The starting design is an antibody Fv set against a Veg family protein from Bacillota, with loops from both chains resting on a largely helical face of the target. Every structure here is generated by a model, and every effect on binding is predicted from those structures rather than measured.

Target: MRKAKLQLEAVKAALEKMRGEYVVMNINRGRNKFERAEGVLTDLYPSIFTVVSDGKVTSYSYNDILSRNIRFCAKK

Starting design: VH: EVKLQESGPGLVAPSQSLSITCTVSGFSLADSWINWVRQPPGKGLEWLGMIIEEGLAVYNSALKSRLSISKDNSKSQVFLKMNSLQTDDTARYYCARYDSDNDDTYDFYWGQGTSVTVSS VL: DIELTQSPASLAVSLGQRATISCRASKSLLSDNKNYLFWYQQKPGQPPKLLIYLASTRASGVPDRFWGSGSGTDFTLNIHPVEEEDAATYYCQHNLEIELTFGAGTKLEIK

The predicted pose of the binder on its target:
């Protein structure tokens, strides 16, 4: 589906422009329990991206942004 | 009914900043991607960028150093900010929503636009 | 960036005749057997209105006298017969890539 592919490309393009920046996210961990995650956006891979916080690397799926399981928060 | 309404300052002095608010109704802003497009008088359309999430936006590469697009889903509002205005930033500014109900179209639901003049 | 070059910049056509407007893309807009090229009509004081999507499919409510053709890099909007209400500016637009671009526009006047 072209619309879904374009949406994924838009998410990737936006994240590429944020590489090296501090990001703040709310993550759905199941049963609508959202937990805050934050750190420096470091690497973008074909299906996932990474965030580093306190020396720990965490991977996140682009599809979780499209499904609204990851919601980016505005920077101050 | 899907509705988008732009509200801006009308007249702005050169070197100042522009702030425009797009207020939406008739659809969920949280589930929608909102675009900004401008049109100088008597000239063509220029895409400025798109807001995906409250902290995630994509910008026209030629303008990205001067642009900031944000939204507040709880207020059903999208914001455009542009810094360091010059007279060639004079234009009508539109917010627009993709038609999310049809995978084969990429039409926008357009606001009426708001006119911004950059003049001393 | 994908550049879209429209020609002519303006044209004047008599009522009942054919108007032909061209759009050339700097890169093929064909993907998955679909051409991601769109045509918009804009009258003064109004936002743009979609006429044609995916190069050749008319949007809802658009009369049969509008039709699009072409593939890859070369596209055409045809209006026949031209009517008084068709006086407007016409834009091509692509969304093959996320950074959307519009052609510079073609102004159609009725003689």
């Amino acid at each position: 589906m072209r619309k879904a592919k374009l949406q994924l490309e838009a998410v990737k393009a936006a994240l590429e422009k944020m590489r090296g920046e501090y990001v703040v996210m709310n993550i759905n961990r199941g049963r609508n329990k959202f937990e805050r995650a934050e750190g420096v956006l470091t690497d973008l891979y074909p299906s996932i991206f990474t965030v580093v916080s306190d020396g720990k690397v965490t991977s996140y799926s682009y599809n979780d942004i499209l499904s609204r399981n990851i919601r980016f928060c505005a920077k101050k | 009914e899907v509705k988008l309404q732009e509200s801006g300052p009308g007249l702005v002095a050169p070197s100042q900043s522009l702030s425009i608010t797009c207020t939406v109704s008739g659809f969920s802003l949280a589930d929608s991607w909102i675009n900004w497009v401008r049109q100088p008088p008597g000239k063509g359309l220029e895409w400025l960028g798109m807001i995906i999430e409250e902290g995630l936006a994509v910008y026209n590469s030629a303008l990205k150093s001067r642009l900031s697009i944000s939204k507040d889903n709880s207020k059903s509002q999208v914001f455009l900010k542009m810094n360091s205005l010059q007279t060639d930033d004079t234009a009508r500014y539109y917010c627009a929503r993709y038609d999310s109900d049809n995978d084969d179209t990429y039409d926008f639901y357009w606001g009426q636009g708001t006119s911004v003049t950059v003049s001393s | 960036d994908i550049e879209l070059t429209q020609s002519p910049a303006s044209l004047a056509v008599s009522l009942g005749q054919r108007a032909t407007i061209s759009c050339r893309a700097s890169k093929s807009l064909l993907s998955d057997n679909k051409n991601y090229l769109f045509w918009y009509q804009q009258k003064p004081g109004q936002p743009p209105k979609l006429l044609i999507y995916l190069a050749s499919t008319r949007a809802s409510g658009v009369p049969d006298r509008f039709w699009g053709s072409g593939s890859g890099t070369d596209f055409t909007l045809n209006i026949h017969p031209v009517e008084e209400e068709d006086a407007a500016t016409y834009y091509c637009q692509h969304n093959l890539e996320i950074e959307l671009t519009f052609g510079a526009g073609t102004k159609l006047e009725i003689k």

Numbering runs sequentially along each chain, with binder residues marked heavy or light. Heavy W33, heavy I52, heavy Y106 and light I98 together cover L6, Q7, A10 and V11 on the target's N-terminal helix. Farther along, heavy L56 and V58 meet target A14, heavy L56 also reaches target F72, and heavy Y59 makes a backbone hydrogen bond to target K17. Target R68 forms salt bridges with heavy D31 and E53 and a hydrogen bond with the backbone of heavy A30. Light Y36 and L96 engage target R2.

Variant 1 combines heavy E54→D and Y106→D. The glutamate only grazes target F72, C73 and A74, and the tyrosine rests on target L6. The short version for this pair: predicted binding is about the same. The pose shifts, and heavy D54 and D106 form salt bridges with target R68 and R2, respectively. These may only offset the lost packing on target L6 and A10. The starting design remains the running best.

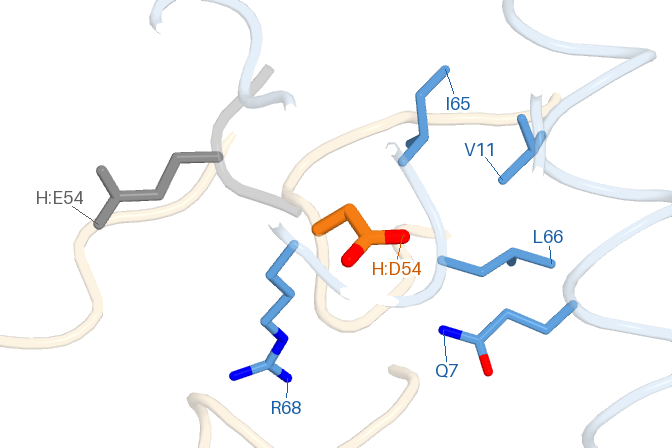
Heavy E54→D near target I65, L66 and R68, with the earlier binder laid onto the new pose, the old side chain in gray, the new one in orange and target residues in blue. In every panel, a dashed line is a polar contact in that particular model; a bond that most other predictions lack is treated as absent in the text.

Variant 2 makes heavy W33→F, S100→R and N102→H. The tryptophan lies against target Q7 and A10, the serine brushes target K3, and the asparagine has no consistent partner. As a result of these edits, predicted affinity decreases. No reliable pose emerges, so contacts cannot explain the loss, although an arginine near target K3 could be repelled. The edits are dropped.

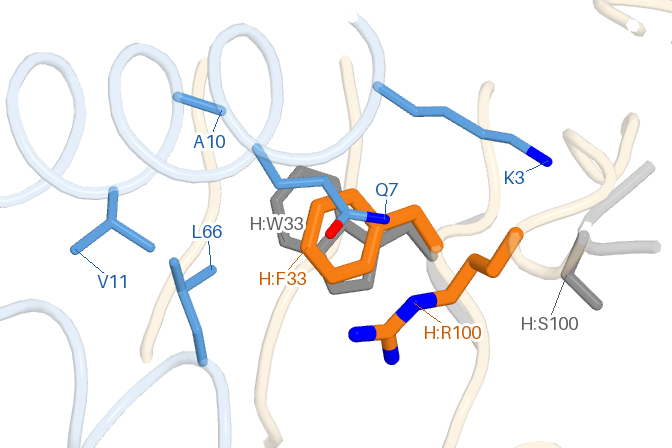
Heavy W33→F and S100→R, with target K3, Q7 and A10.

Variant 3 carries heavy E54→S, heavy L56→H and light Y36→F. Heavy E54 skirts target F72 through A74, heavy L56 sits on target A14 and F72, and light Y36 leans on target R2. Predicted target engagement is reduced relative to the running best, which stays in place. The variant cannot be positioned with confidence. A polar histidine may suit the nonpolar patch poorly, but that edit is not isolated.

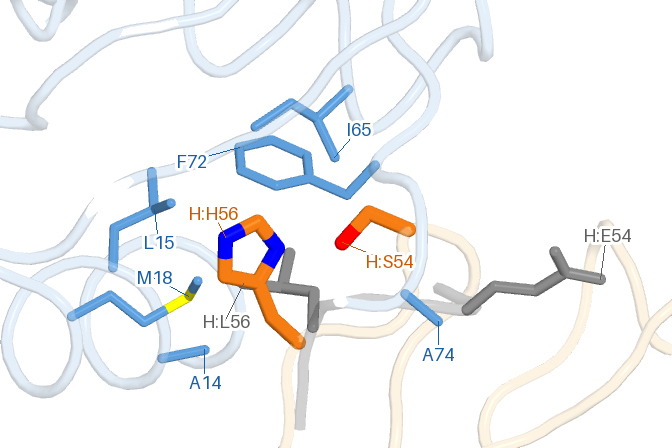
Heavy L56→H and E54→S laid onto the earlier pose, near target A14, M18 and F72.

Variant 4 pairs heavy W33→E with G55→I. The tryptophan covers target Q7 and A10, while the glycine hardly reaches target M18, F72, C73 and A74. The short version for these two: better binding is predicted. In a shifted pose, heavy E33 forms a salt bridge with target R2, and heavy I55 packs against target F72 and C73. Heavy Y98 also meets target R2, and heavy K64 and L67 gain backbone hydrogen bonds to target K17. Charge pairing and added nonpolar surface could each contribute. Both edits carry forward in the new running best.

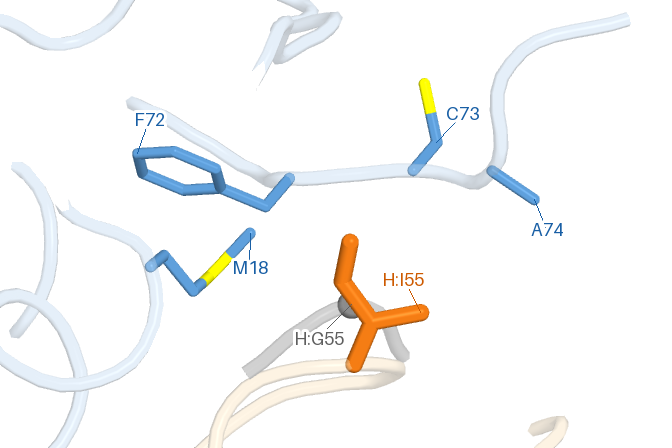
Heavy G55→I beside target M18, F72, C73 and A74.

Variant 5 tries heavy A30→Q, I55→W and Y59→D. The alanine's backbone bonds to target R68, the isoleucine contacts target F72 and C73, and the tyrosine lies along target K17. With these edits, computed affinity falls. The pose moves: heavy Q30 has no steady partner, heavy W55 keeps only target F72, and heavy I52 loses its packing on target A10 and V11. New salt bridges, including heavy D59 to target K17, apparently fail to compensate. The running best is unchanged.

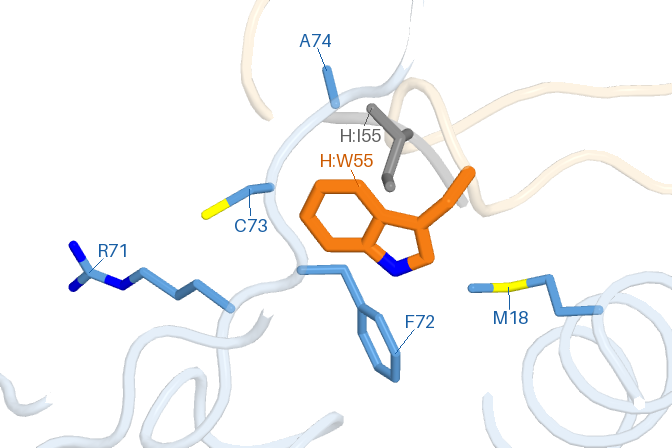
Heavy I55→W, with target M18, F72 and C73.

Variant 6 is the single edit light E97→T, at a residue that makes a backbone hydrogen bond to target R2. The modelled effect is weaker engagement than in the running best. The threonine keeps that bond, and contacts appear elsewhere with target M1 and K3. However, heavy D31 loses its salt bridge to target R68, and heavy E33 and L56 lose packing on target R2 and L15, respectively. The cost seems indirect, and the edit is not kept.

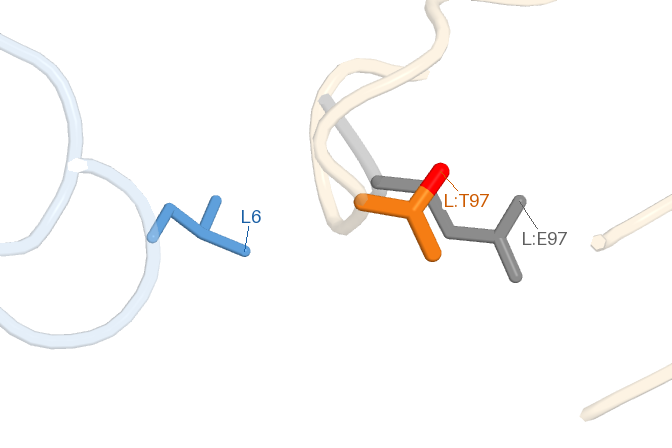
Light E97→T near target L6.

Variant 7 brings heavy E53→Y, heavy T105→I and light S31→D. The glutamate is in marginal contact with target I65 and R68, the threonine has no regular partner, and the serine grazes target K3. The short version for this set: predicted binding improves. Heavy Y53 packs against target I65 and R68, and heavy E54 gains a salt bridge to that arginine as heavy A30 and D31 release it. Heavy I105 and light D31 make no new contacts here, so the aromatic ring is the most plausible contributor, though it is not tested alone. All three edits enter the running best.

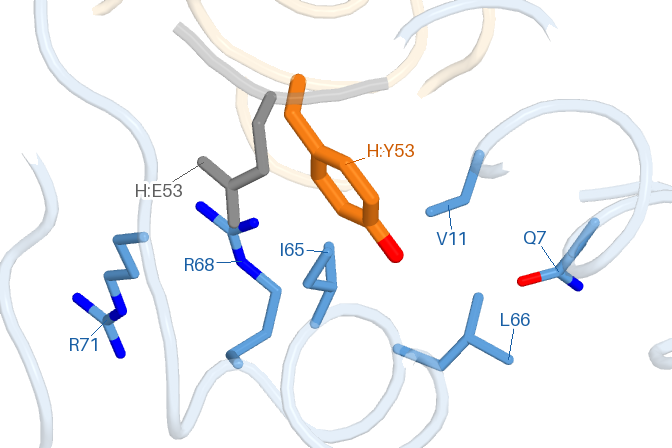
Heavy E53→Y among target I65, L66 and R68.

Variant 8 makes heavy I52→H and D99→V. The isoleucine now lightly touches target M1, A10 and V11, and the aspartate hydrogen-bonds to the backbone of target M1. As a result of the pair, expected affinity decreases. The binder adopts a different pose, with heavy H52 just reaching target L6 and heavy V99 lacking a steady contact. The original residues may help set the orientation, and both stay.

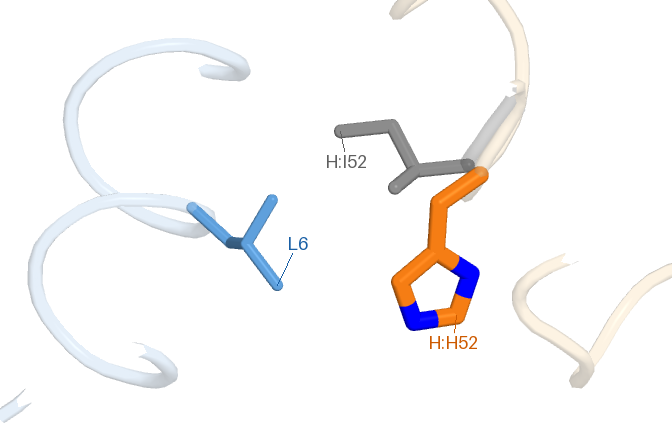
Heavy I52→H near target L6, with the earlier binder laid onto the new pose.

Variant 9 combines heavy L56→A, heavy Y59→F and light I98→S. The leucine rests on target A14 and F72 and the tyrosine on target K17. The isoleucine packs against target E9 and A10, with a backbone bond to target R2. Predicted engagement is greatly reduced relative to the running best. Heavy A56 moves to target A10 and V11, heavy F59 disengages, and light S98 keeps only the backbone bond. Heavy I55 also loses target C73 and A74. Trimming several packing side chains together probably leaves too little surface in contact, and none of the edits is retained.

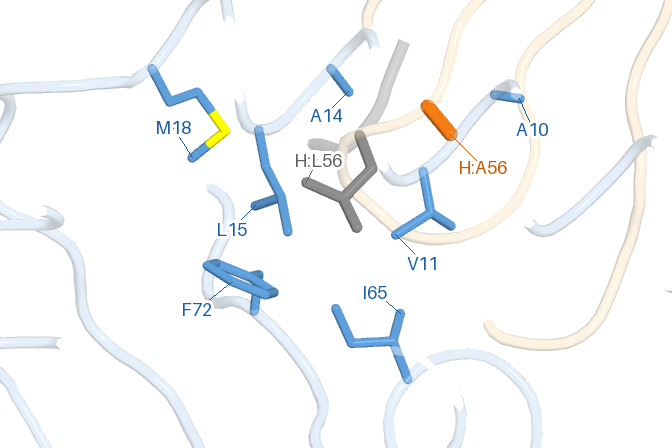
Heavy L56→A, with target A10, V11, A14 and F72.

Variant 10 introduces heavy N35→R, I52→K and E54→R. The asparagine brushes target R2, the isoleucine skims target M1, A10 and V11, and the glutamate pairs with target R68. The short version for the trio: expected binding is much worse. There is no dependable pose to inspect, but repulsion is a reasonable inference, since positive charge is added opposite a basic surface and an acidic partner is removed. The running best stands.

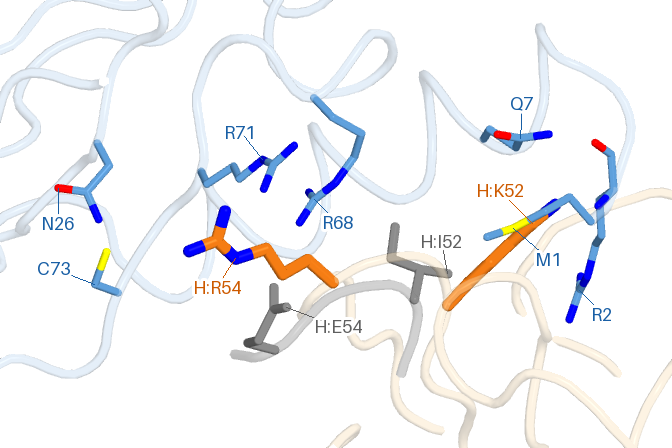
Heavy E54→R and I52→K laid onto the earlier pose, with target M1, R2, R68 and R71.

Variant 11 applies light E97→T to the running best from variant 7, where the glutamate again makes a backbone hydrogen bond to target R2. As a result of this edit, predicted affinity increases. Light T97 only grazes target R2, L6 and E9. Elsewhere, heavy Y53 gains target L66 and heavy D103 gains target M1, while some contacts with target R2, K3 and K17 lapse. Because the same edit is unfavorable in variant 6, the benefit probably comes from how the surrounding interface settles, perhaps around heavy Y53. The threonine is carried forward.

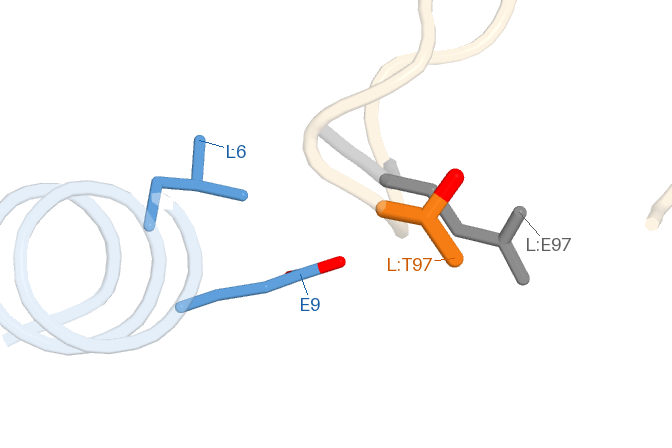
Light E97→T beside target L6 and E9.

Variant 12 tries heavy E33→F, N102→G and D103→T. The glutamate by now has no steady contact, nor does the asparagine, while the aspartate lies against target M1 and K3. Modelled engagement drops below that of the running best. Heavy F33 packs against target L6 and Q7, and heavy T103 bonds backbone to backbone with target K3. These gains do not explain the result, though removing two acids near the target's basic N-terminus may matter. The edits are discarded.

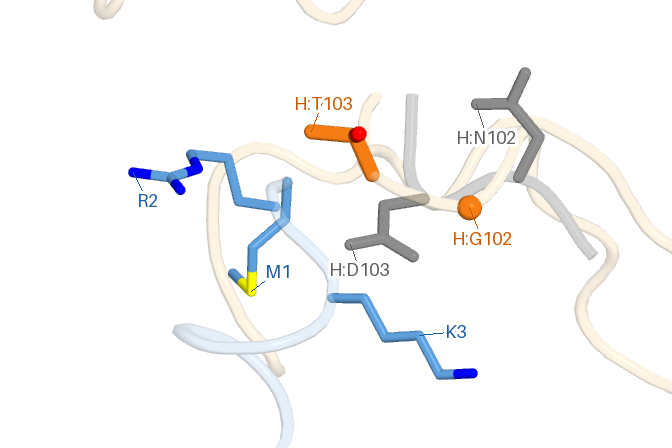
Heavy D103→T and N102→G, with target M1, R2 and K3.

Variant 13 carries heavy Y53→E, heavy D103→E and light N95→I. The tyrosine covers target I65, L66 and R68, the aspartate meets target M1 and K3, and the asparagine is at the edge of target R2 and L6. In short, binding is predicted to be far weaker. All three new residues make only glancing contacts, and heavy E54 loses its salt bridge to target R68. Loss of the ring is a plausible cause that agrees with variant 7, although the other edits may share the cost. The running best is kept.

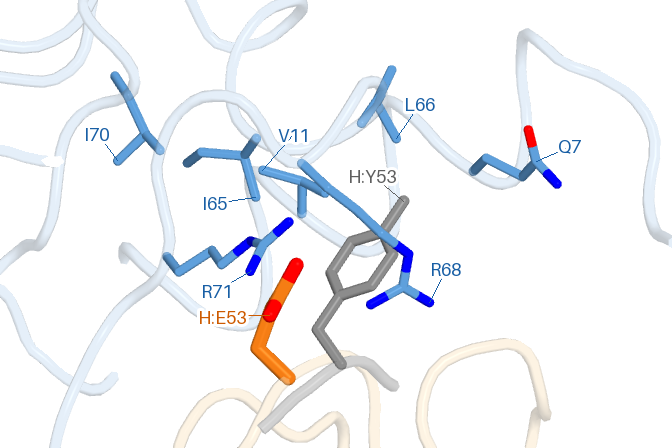
Heavy Y53→E near target I65, L66, R68 and R71.

Variant 14 is light T97→Y alone, replacing a residue in faint contact with target R2, L6 and E9. With this edit, computed affinity declines. Light Y97 regains the backbone bond to target R2, and other contacts form with target R2, K3 and K17, but heavy D103 loses target M1. This partly reverses the changes of variant 11, again suggesting that the position acts indirectly. Threonine stays.

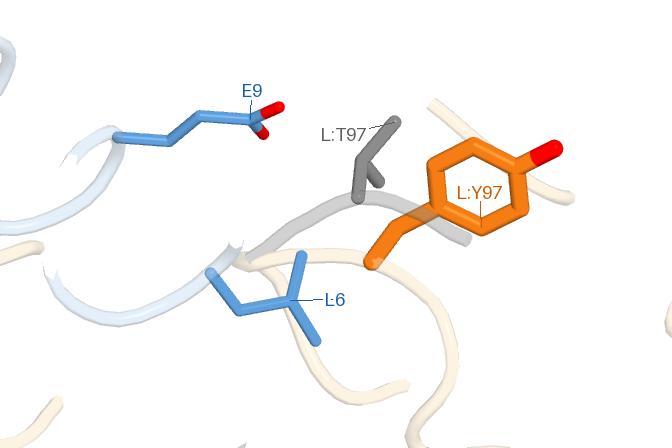
Light T97→Y beside target L6 and E9.

Variant 15 makes heavy I55→L, light L96→Y and light I98→V. Heavy I55 spans target F72, C73 and A74, light L96 skims target R2, L6 and E9, and light I98 sits on target L6, E9 and A10. Expected engagement is reduced relative to the running best. Heavy L55 no longer packs against target A74, light V98 loses target L6, and light Y96 merely brushes it. Side-chain shape and reach seem to matter even among similar residues. These edits are left out.

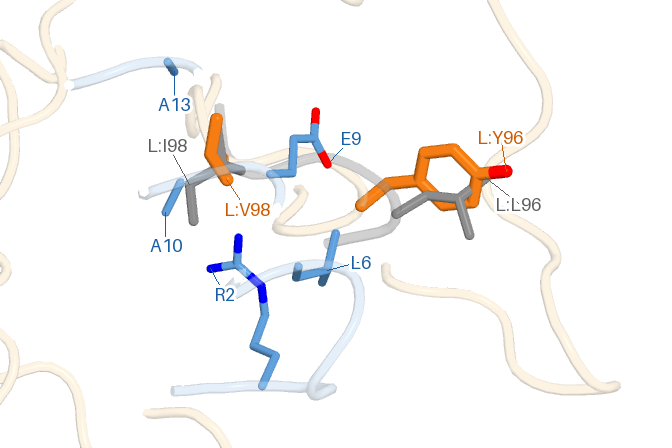
Light I98→V and L96→Y, with target L6, E9 and A10.

The overall best is variant 11, carrying heavy W33→E, E53→Y, G55→I and T105→I with light S31→D and E97→T. It is predicted to bind far better than the starting design, and its interface is modelled with moderate confidence.

Final design: VH: EVKLQESGPGLVAPSQSLSITCTVSGFSLADSEINWVRQPPGKGLEWLGMIIYEILAVYNSALKSRLSISKDNSKSQVFLKMNSLQTDDTARYYCARYDSDNDDIYDFYWGQGTSVTVSS VL: DIELTQSPASLAVSLGQRATISCRASKSLLDDNKNYLFWYQQKPGQPPKLLIYLASTRASGVPDRFWGSGSGTDFTLNIHPVEEEDAATYYCQHNLTIELTFGAGTKLEIK

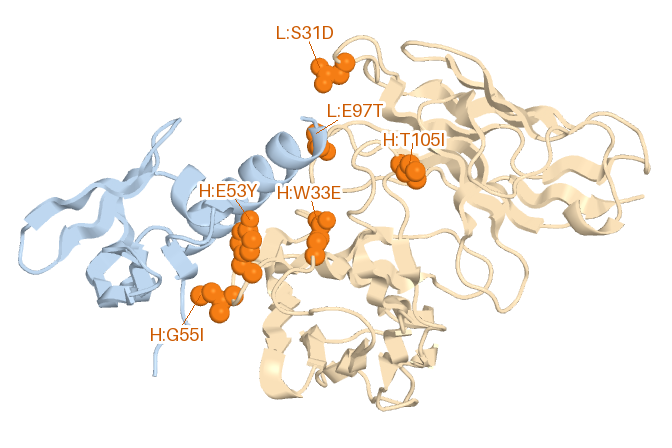
The whole final complex, with the target in pale blue, the binder in pale orange and side chains that differ from the start as orange spheres.

The predictions favor an interface carried mainly by the second heavy-chain loop. It offers an aromatic ring at heavy 53 for target I65, L66 and R68, an acid at heavy 54 for target R68, isoleucine at heavy 55 for target F72 through A74, and leucine at heavy 56 for target A14 and F72. Along the target's N-terminal helix, they favor hydrophobic and aromatic packing from heavy M50, V58 and Y59 and light I98. At its basic tip, heavy Y106 and light Y36 lie against target R2, light D31 forms salt bridges with target R2 and K5, and heavy D103 meets target M1 and K3. Most of these preferences come from grouped edits, and threonine at light 97 is favored only in the later background.

The predictions argue against adding positive charge opposite this basic face, putting histidine or lysine at heavy 52, and shrinking or reshaping the packing side chains at heavy 53, 55 and 56 and light 98. They favor acids near the target's arginines and lysines, provided the nonpolar packing stays intact.